# A nanobody against the cysteine protease Prp

Let's begin with a tyrosine. It sits on a strand of our target, the ribosomal processing cysteine protease Prp from unclassified Candidatus Arthromitus, and all three binding loops of our starting nanobody meet it. Every structure and binding effect here is computed, and nothing is measured.

Here is the target: MINVELIYNEDKLFGFKVYGHSGYDVSGRDIVCAAVSSVTQSVIVGLDKVICNKFYLRIDNKKPLIHVDVSNYNEEDMEKAQILLQTFKYTLKELVDEYKDYVKIEMKEDKKDEI

And here is the starting binder: QVQLQESGGGLVQPGGSLRLSCSASGSDVTIVAMGWYRQALGKQRELVANIFGGRSTNYIDSVKGRFTISRDNAKNMVYLQMNSLKPEDTAVYFCNAIPGYNSDTGRNEEYWGQGTQVTVSS

The two are predicted to dock like this:
Amino acid sequence: MINVELIYNEDKLFGFKVYGHSGYDVSGRDIVCAAVSSVTQSVIVGLDKVICNKFYLRIDNKKPLIHVDVSNYNEEDMEKAQILLQTFKYTLKELVDEYKDYVKIEMKEDKKDEI
Amino acid sequence: QVQLQESGGGLVQPGGSLRLSCSASGSDVTIVAMGWYRQALGKQRELVANIFGGRSTNYIDSVKGRFTISRDNAKNMVYLQMNSLKPEDTAVYFCNAIPGYNSDTGRNEEYWGQGTQVTVSS
């Protein structure tokens, strides 16, 4: 099972985690793993090359895990990031609908500051 | 260049508490994330907790509810409050700071402290 955690506060996405194995097929033939990886890499490229490299990325090859956080973005860049992150969310929802035994999405509320 | 120095490690009994501190000094560089990692004897270094620019936090499951990461911007300090300590928390704890992603290397730029020993035993 590939696990996708979307990290949000109110209506804004601040990041995501992608981890685990789909179990759909063996390495090199797993189209579910390839689809999720391609969509995830597209977002990372967009954040880095189109918006601003002042974001967090961690890759742990053992889980495997990809963790992205954009909460350091200013207001202008955060608005741009919402286009990428919302596209990511809806694209992955369509993969879940097609491959529900192999991919799941959870919404995780970000802990807000004690305002 | 950012220099990180950990402190607050020591010997404590099971169920006890420690507060780790990490001071940052050096060049005027924006830091997008800070974290604590630990390395037990004979084990690989593992993430314990992160704190990000928007104050969101991330913890591994084994420390959730027991450890709290926080920071004090006025003092350039990051803290790890460790409560209900267990023998399995025994490790060297390292502070980590990340100014951002580096597309040339495909990795974050990272700064590391020298580590502080935490020992939990009766």

Numbering is sequential along each chain, with no antibody scheme. The tyrosine is target Y56. Binder V32 and A33 in CDR1, F52 in CDR2 and I98 in CDR3 pack against it, while binder N50 in CDR2 hydrogen-bonds to it. Each step edits the current lead, initially this design.

## The loops around the tyrosine

Step 1 makes G53R, I98R and N108D, and predicted affinity decreases sharply. Binder I98 packs on target Y56, and binder N108 in CDR3 hydrogen-bonds to the backbone of target L57. Charge may suit neither spot, but the variant has no reliable pose to inspect. We keep the starting design.

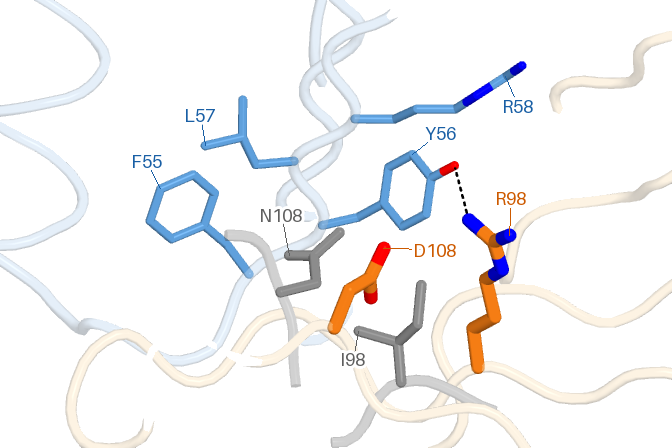
N108D and I98R near target Y56 and L57, with old side chains gray, new ones orange and target residues blue. The close-ups each come from a single predicted structure, whose polar contacts are dashed; the text follows the consensus of the predictions, so the two can differ.

Step 2, with N50M, F52K and S56N in CDR2, is predicted to diminish binding. In the current lead, binder F52 lies against target Y56, H67 and D69, and binder S56 hydrogen-bonds to target D69. Lysine may fit that ring-lined patch poorly, though the new pose is uncertain.

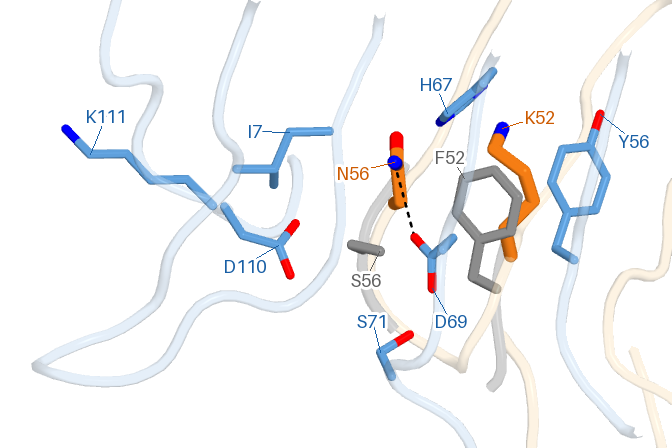
F52K and S56N with target Y56, H67 and D69.

In step 3, R55K, I98V and Y101E are predicted to be very damaging. Binder Y101 in CDR3 packs on target D48, F55 and L57, while binder R55 forms a salt bridge with target D113. No dependable pose emerges, but trading a ring for an acid beside an aspartate is a plausible cause.

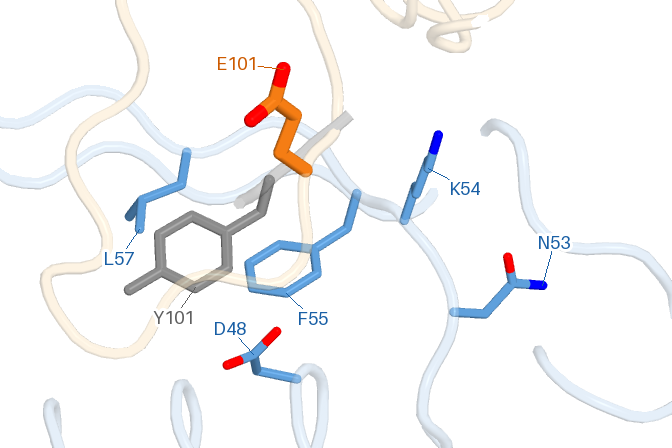
Y101E with target D48, F55 and L57.

Step 4 pairs F52I with S56R and is predicted to be tolerated, without gain. The isoleucine keeps target Y56 and D69 but loses H67. The arginine gives up target D69 to pack on F14, hydrogen-bond to S71 and form a salt bridge with D110. Backbone hydrogen bonds from binder G54 and Y101 are lost, perhaps offsetting this. The current lead stays.

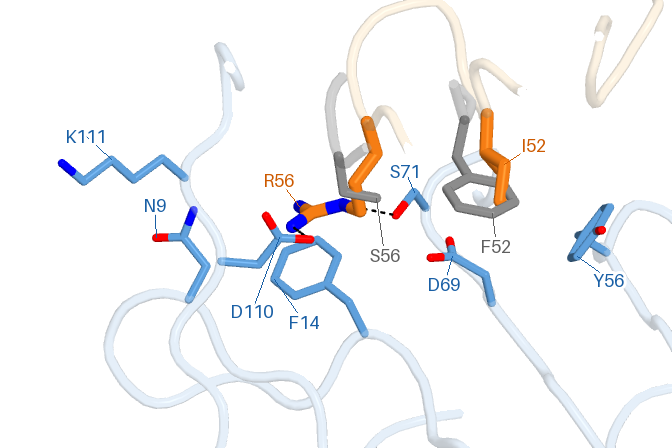
S56R and F52I with target F14, Y56, D69, S71 and D110.

Step 5 brings S103N and N108P to CDR3, and predicted affinity decreases steeply. Binder S103 only grazes the target, whereas N108 holds the backbone of target L57. Proline cannot donate a hydrogen bond and may reshape the loop, though the variant cannot be placed reliably.

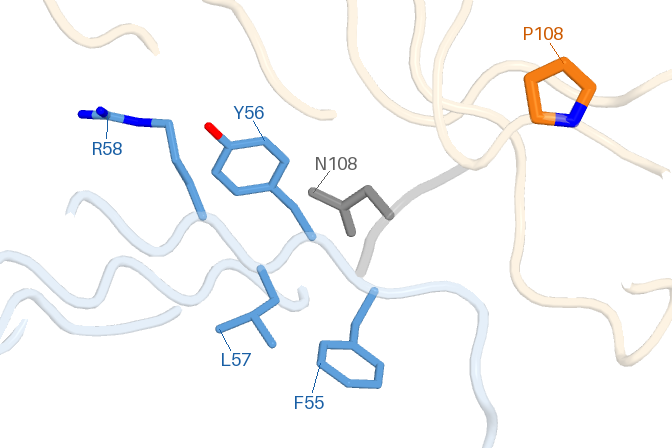
N108P with target F55, Y56 and L57.

For step 6 we have A33I, G54P and S56A, predicted to diminish binding greatly. No clear pose results. Isoleucine could crowd target Y56, proline could disturb the backbone hydrogen bond from binder G54 to target S71, and alanine lacks the hydroxyl that meets target D69.

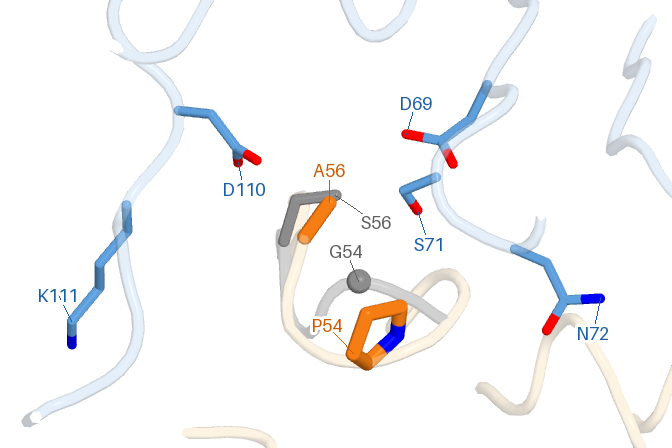
G54P and S56A with target D69 and S71.

## CDR2 and the target's strands and tail

Step 7 introduces N50L and R55I, which are predicted to be damaging. These hydrocarbon side chains cannot reproduce the hydrogen bond to target Y56 or the salt bridge to target D113. The pose is unresolved, and we cannot say which loss matters.

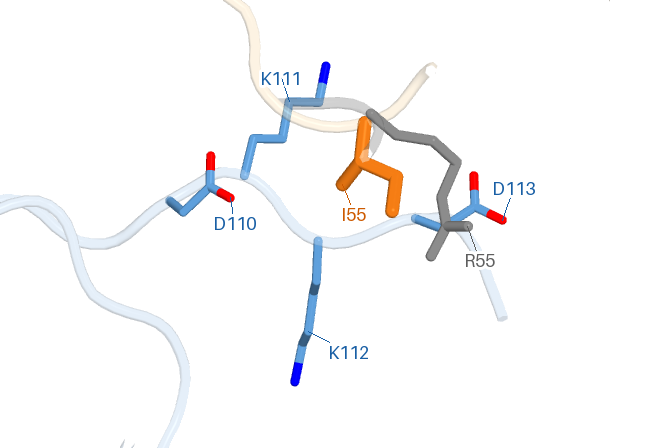
R55I with target D110, K112 and D113.

With F52Y, G53N and G54L in step 8, predicted affinity decreases. The original glycines lie by target S71, next to where binder F52 meets target Y56. Enlarging all three may strain the turn, but there is no trustworthy pose to check. The starting design remains the current lead.

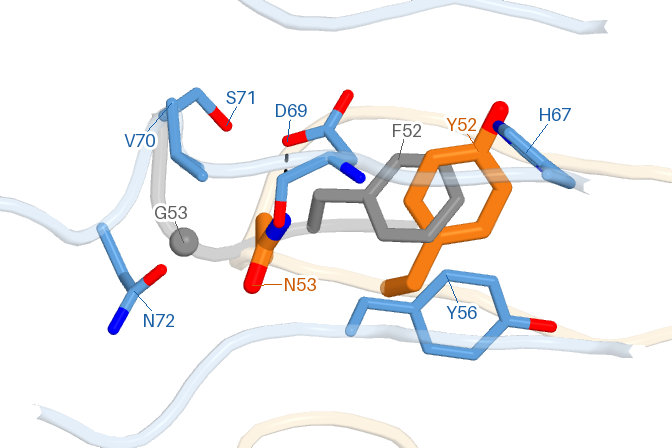
F52Y and G53N with target Y56, D69, S71 and N72.

## CDR3 and the target loop before the tyrosine

Step 9 makes G100N and E109P, and is predicted to boost binding. Binder G100 hardly reaches the target, whereas the asparagine packs on target N53 and K54, polar neighbours that suit an amide. Position 109 makes no lasting contact before or after, although proline might stiffen the loop.

Binder N108 now also packs on target Y56 and hydrogen-bonds to the target F55 backbone, while binder N50 loses its hydrogen bond. Both edits pass into the current lead, and they share the credit.

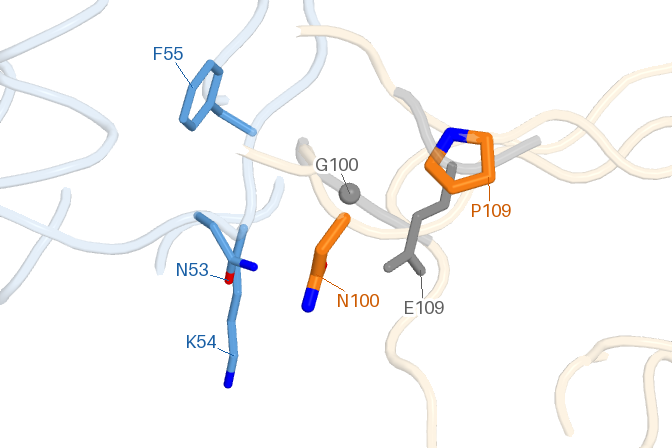
G100N and E109P with target N53, K54 and F55.

Step 10 tries T30G, N100R and Y101W, a set predicted to be highly damaging. Binder T30 is peripheral, but N100 and Y101 both pack on the target loop. Arginine could be repelled by target K54, and tryptophan may be too large. Without a credible pose, these remain guesses.

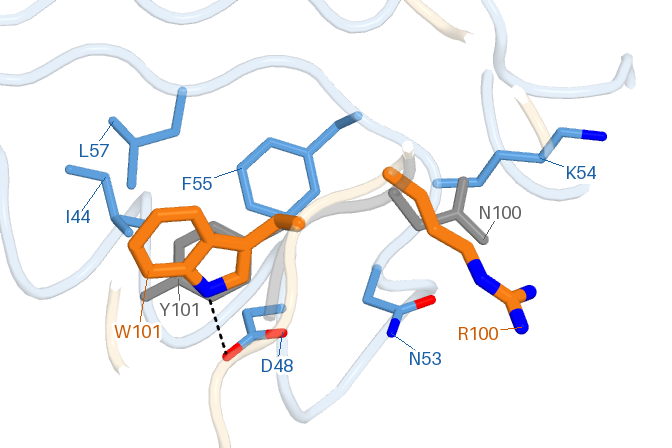
Y101W and N100R with target D48, N53, K54 and F55.

In step 11 the edits are F52M and N108M, and predicted affinity decreases substantially. The variant has no settled pose. Methionine can pack, but it lacks the amide with which binder N108 holds the backbone of target F55 and L57.

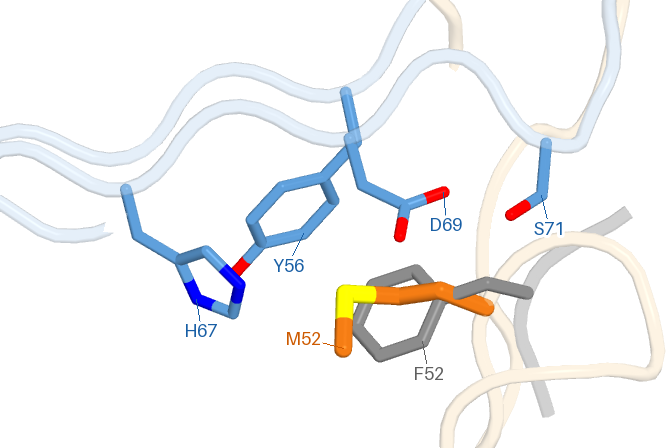
F52M with target Y56, H67 and D69.

Step 12 combines N100R with S103Y and is predicted to diminish binding severely. Arginine again replaces the asparagine beside target K54. Binder S103 now hydrogen-bonds to D48 on a target helix, and tyrosine is probably too long to do likewise. The new contacts cannot be determined.

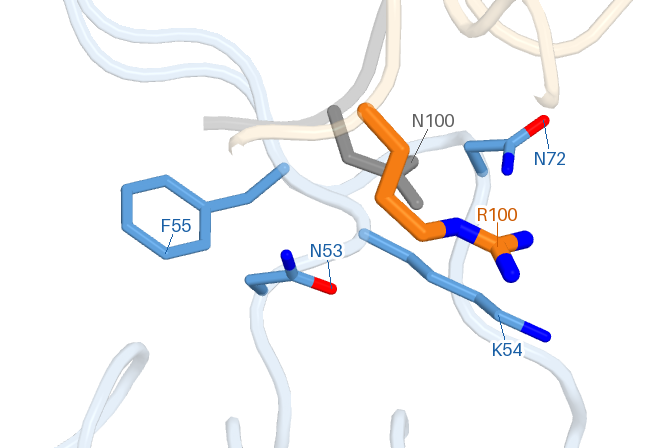
N100R with target N53 and K54.

Step 13, N100H with N108I, is predicted to be very damaging. Histidine puts a ring where an amide meets target N53 and K54, and isoleucine's side chain cannot hydrogen-bond to the target backbone. The pose is too doubtful to separate these possibilities, and we stay with the step 9 design.

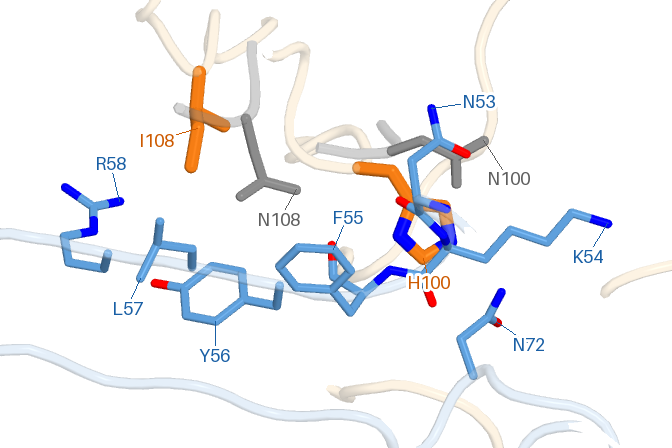
N108I and N100H with target N53, K54, F55 and L57.

## The hydrophobic contacts and their edges

Step 14 takes F52M with T57E, and predicted affinity is essentially unchanged. Methionine preserves the packing on target Y56, H67 and D69. Binder T57 merely brushes the target, while the glutamate rests on target K112. Binder R55 gains a salt bridge to target D110, and binder N108 stops packing on target Y56.

The current lead stays, but we learn that F52M can be accommodated, which points toward N108M as the trouble in step 11.

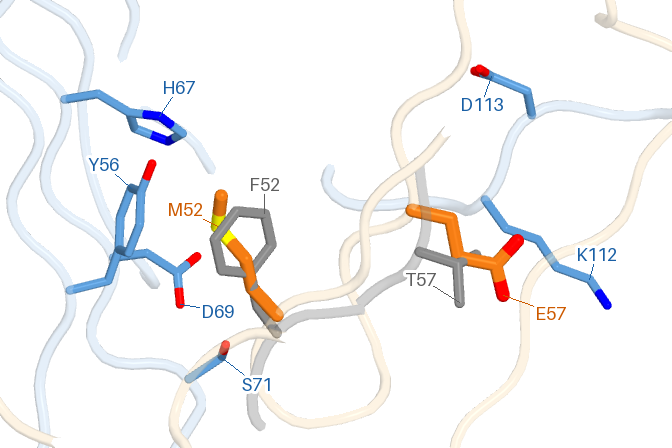
F52M and T57E with target Y56, H67, D69 and K112.

Step 15 makes V32I, F52I and G54E, and is predicted to be advantageous. Binder I32 keeps target F55, Y56 and N72 but lets go of K54. Binder I52 keeps target Y56 and D69 but drops H67. Position 54 has no stable contact as glycine or glutamate.

Binder N50 regains its hydrogen bond to target Y56, binder S56 switches from target D110 to D69, and binder N108 loses its packing on target Y56. Branched side chains may seat the loops better around the ring, though no edit is isolated. All three join the current lead.

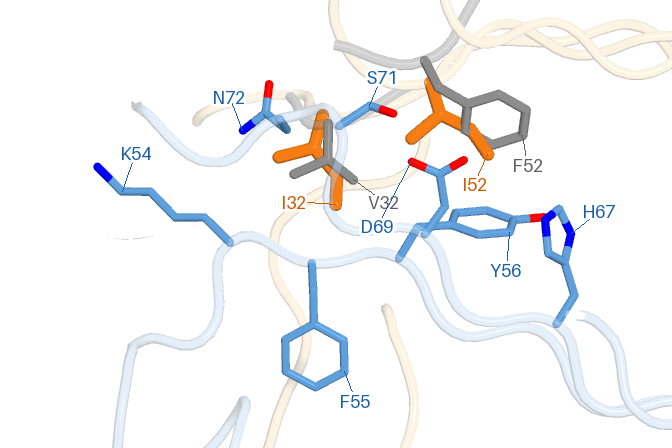
V32I and F52I with target F55, Y56, D69 and N72.

At step 16, S103N and G106A are predicted to diminish binding strongly. Asparagine may not reproduce the serine's hydrogen bond to target D48, and binder G106, which skims target L57, may give CDR3 useful flexibility. No convincing pose is available to test either idea.

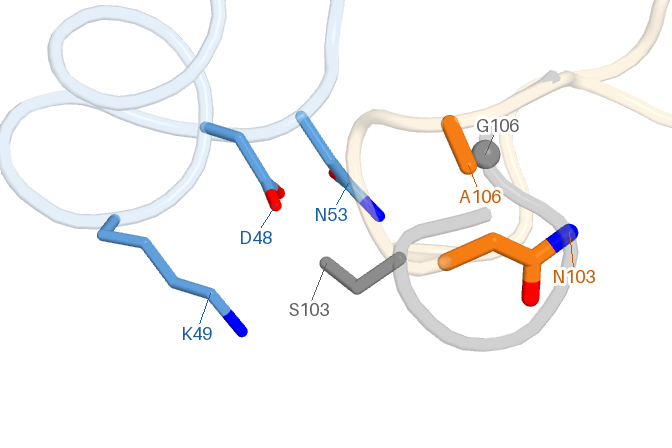
S103N and G106A with target D48 and K49.

Step 17 carries R55M, I98F and Y101S, and predicted affinity decreases drastically. Binder R55 has no persistent contact by now, so the other edits are likelier causes. Serine removes the ring lying on target F55 and L57, and phenylalanine may crowd target Y56. The variant's placement is unclear.

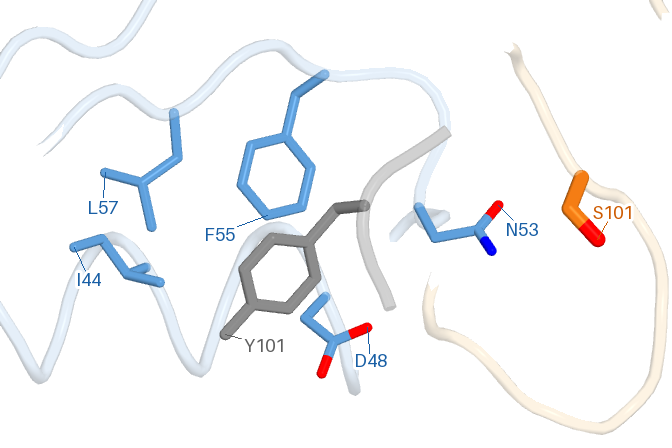
Y101S with target D48, N53, F55 and L57.

In step 18, T30V and I98V are predicted to boost binding. Position 30 in CDR1 makes no regular contact in either form, and valine at 98 packs on target Y56 as isoleucine does. The contacts do not explain the gain, though they suggest I98V is not the main problem in step 3. Both edits are kept.

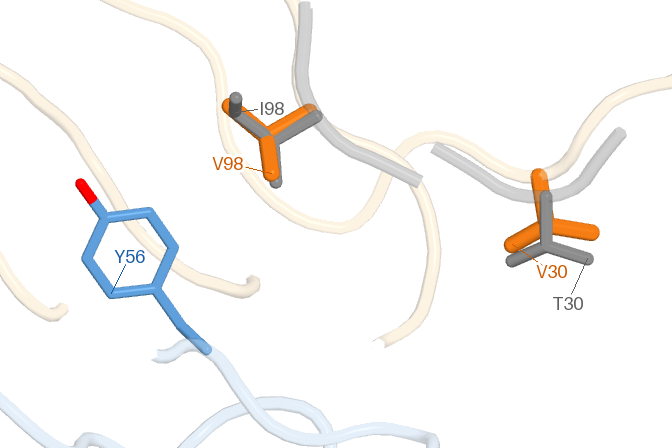
I98V and T30V with target Y56.

## The whole interface

The step 18 design is the best overall, with a confidently modelled interface and a large increase in predicted affinity over the start. It carries T30V, V32I, F52I, G54E, I98V, G100N and E109P.

Its sequence is: QVQLQESGGGLVQPGGSLRLSCSASGSDVVIIAMGWYRQALGKQRELVANIIGERSTNYIDSVKGRFTISRDNAKNMVYLQMNSLKPEDTAVYFCNAVPNYNSDTGRNPEYWGQGTQVTVSS

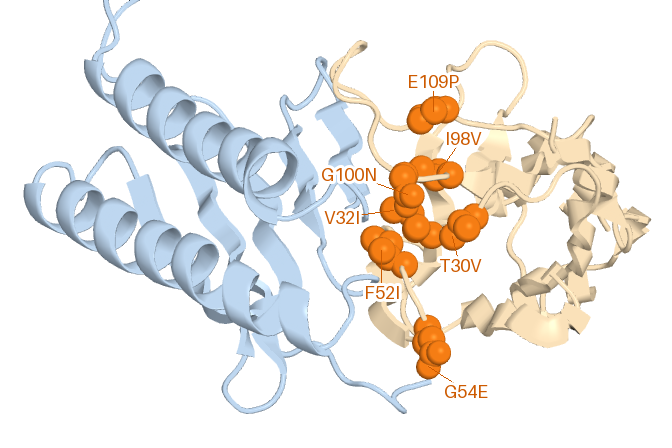
The final complex, with the target pale blue, the binder pale orange and side chains that differ from the start as orange spheres.

So what does this target want? The predictions favor compact hydrophobic side chains around target Y56: binder I32, A33, I52 and V98, with N50 supplying a hydrogen bond. In CDR3 they favor Y101 against target F55 and L57, N100 against target N53 and K54, S103 for target D48, and N108 for the target backbone. At the edges, binder Q44, S56 and N58 hydrogen-bond to target K62, D69 and K17 respectively.

The predictions argue against replacing Y101, S103 or N108, against arginine or histidine at 100, and against charge or an aromatic ring at 98. Since edits always come in groups, these cautions are inferences. Keep a snug hydrophobic collar around the target's tyrosine, and small polar side chains along its rim.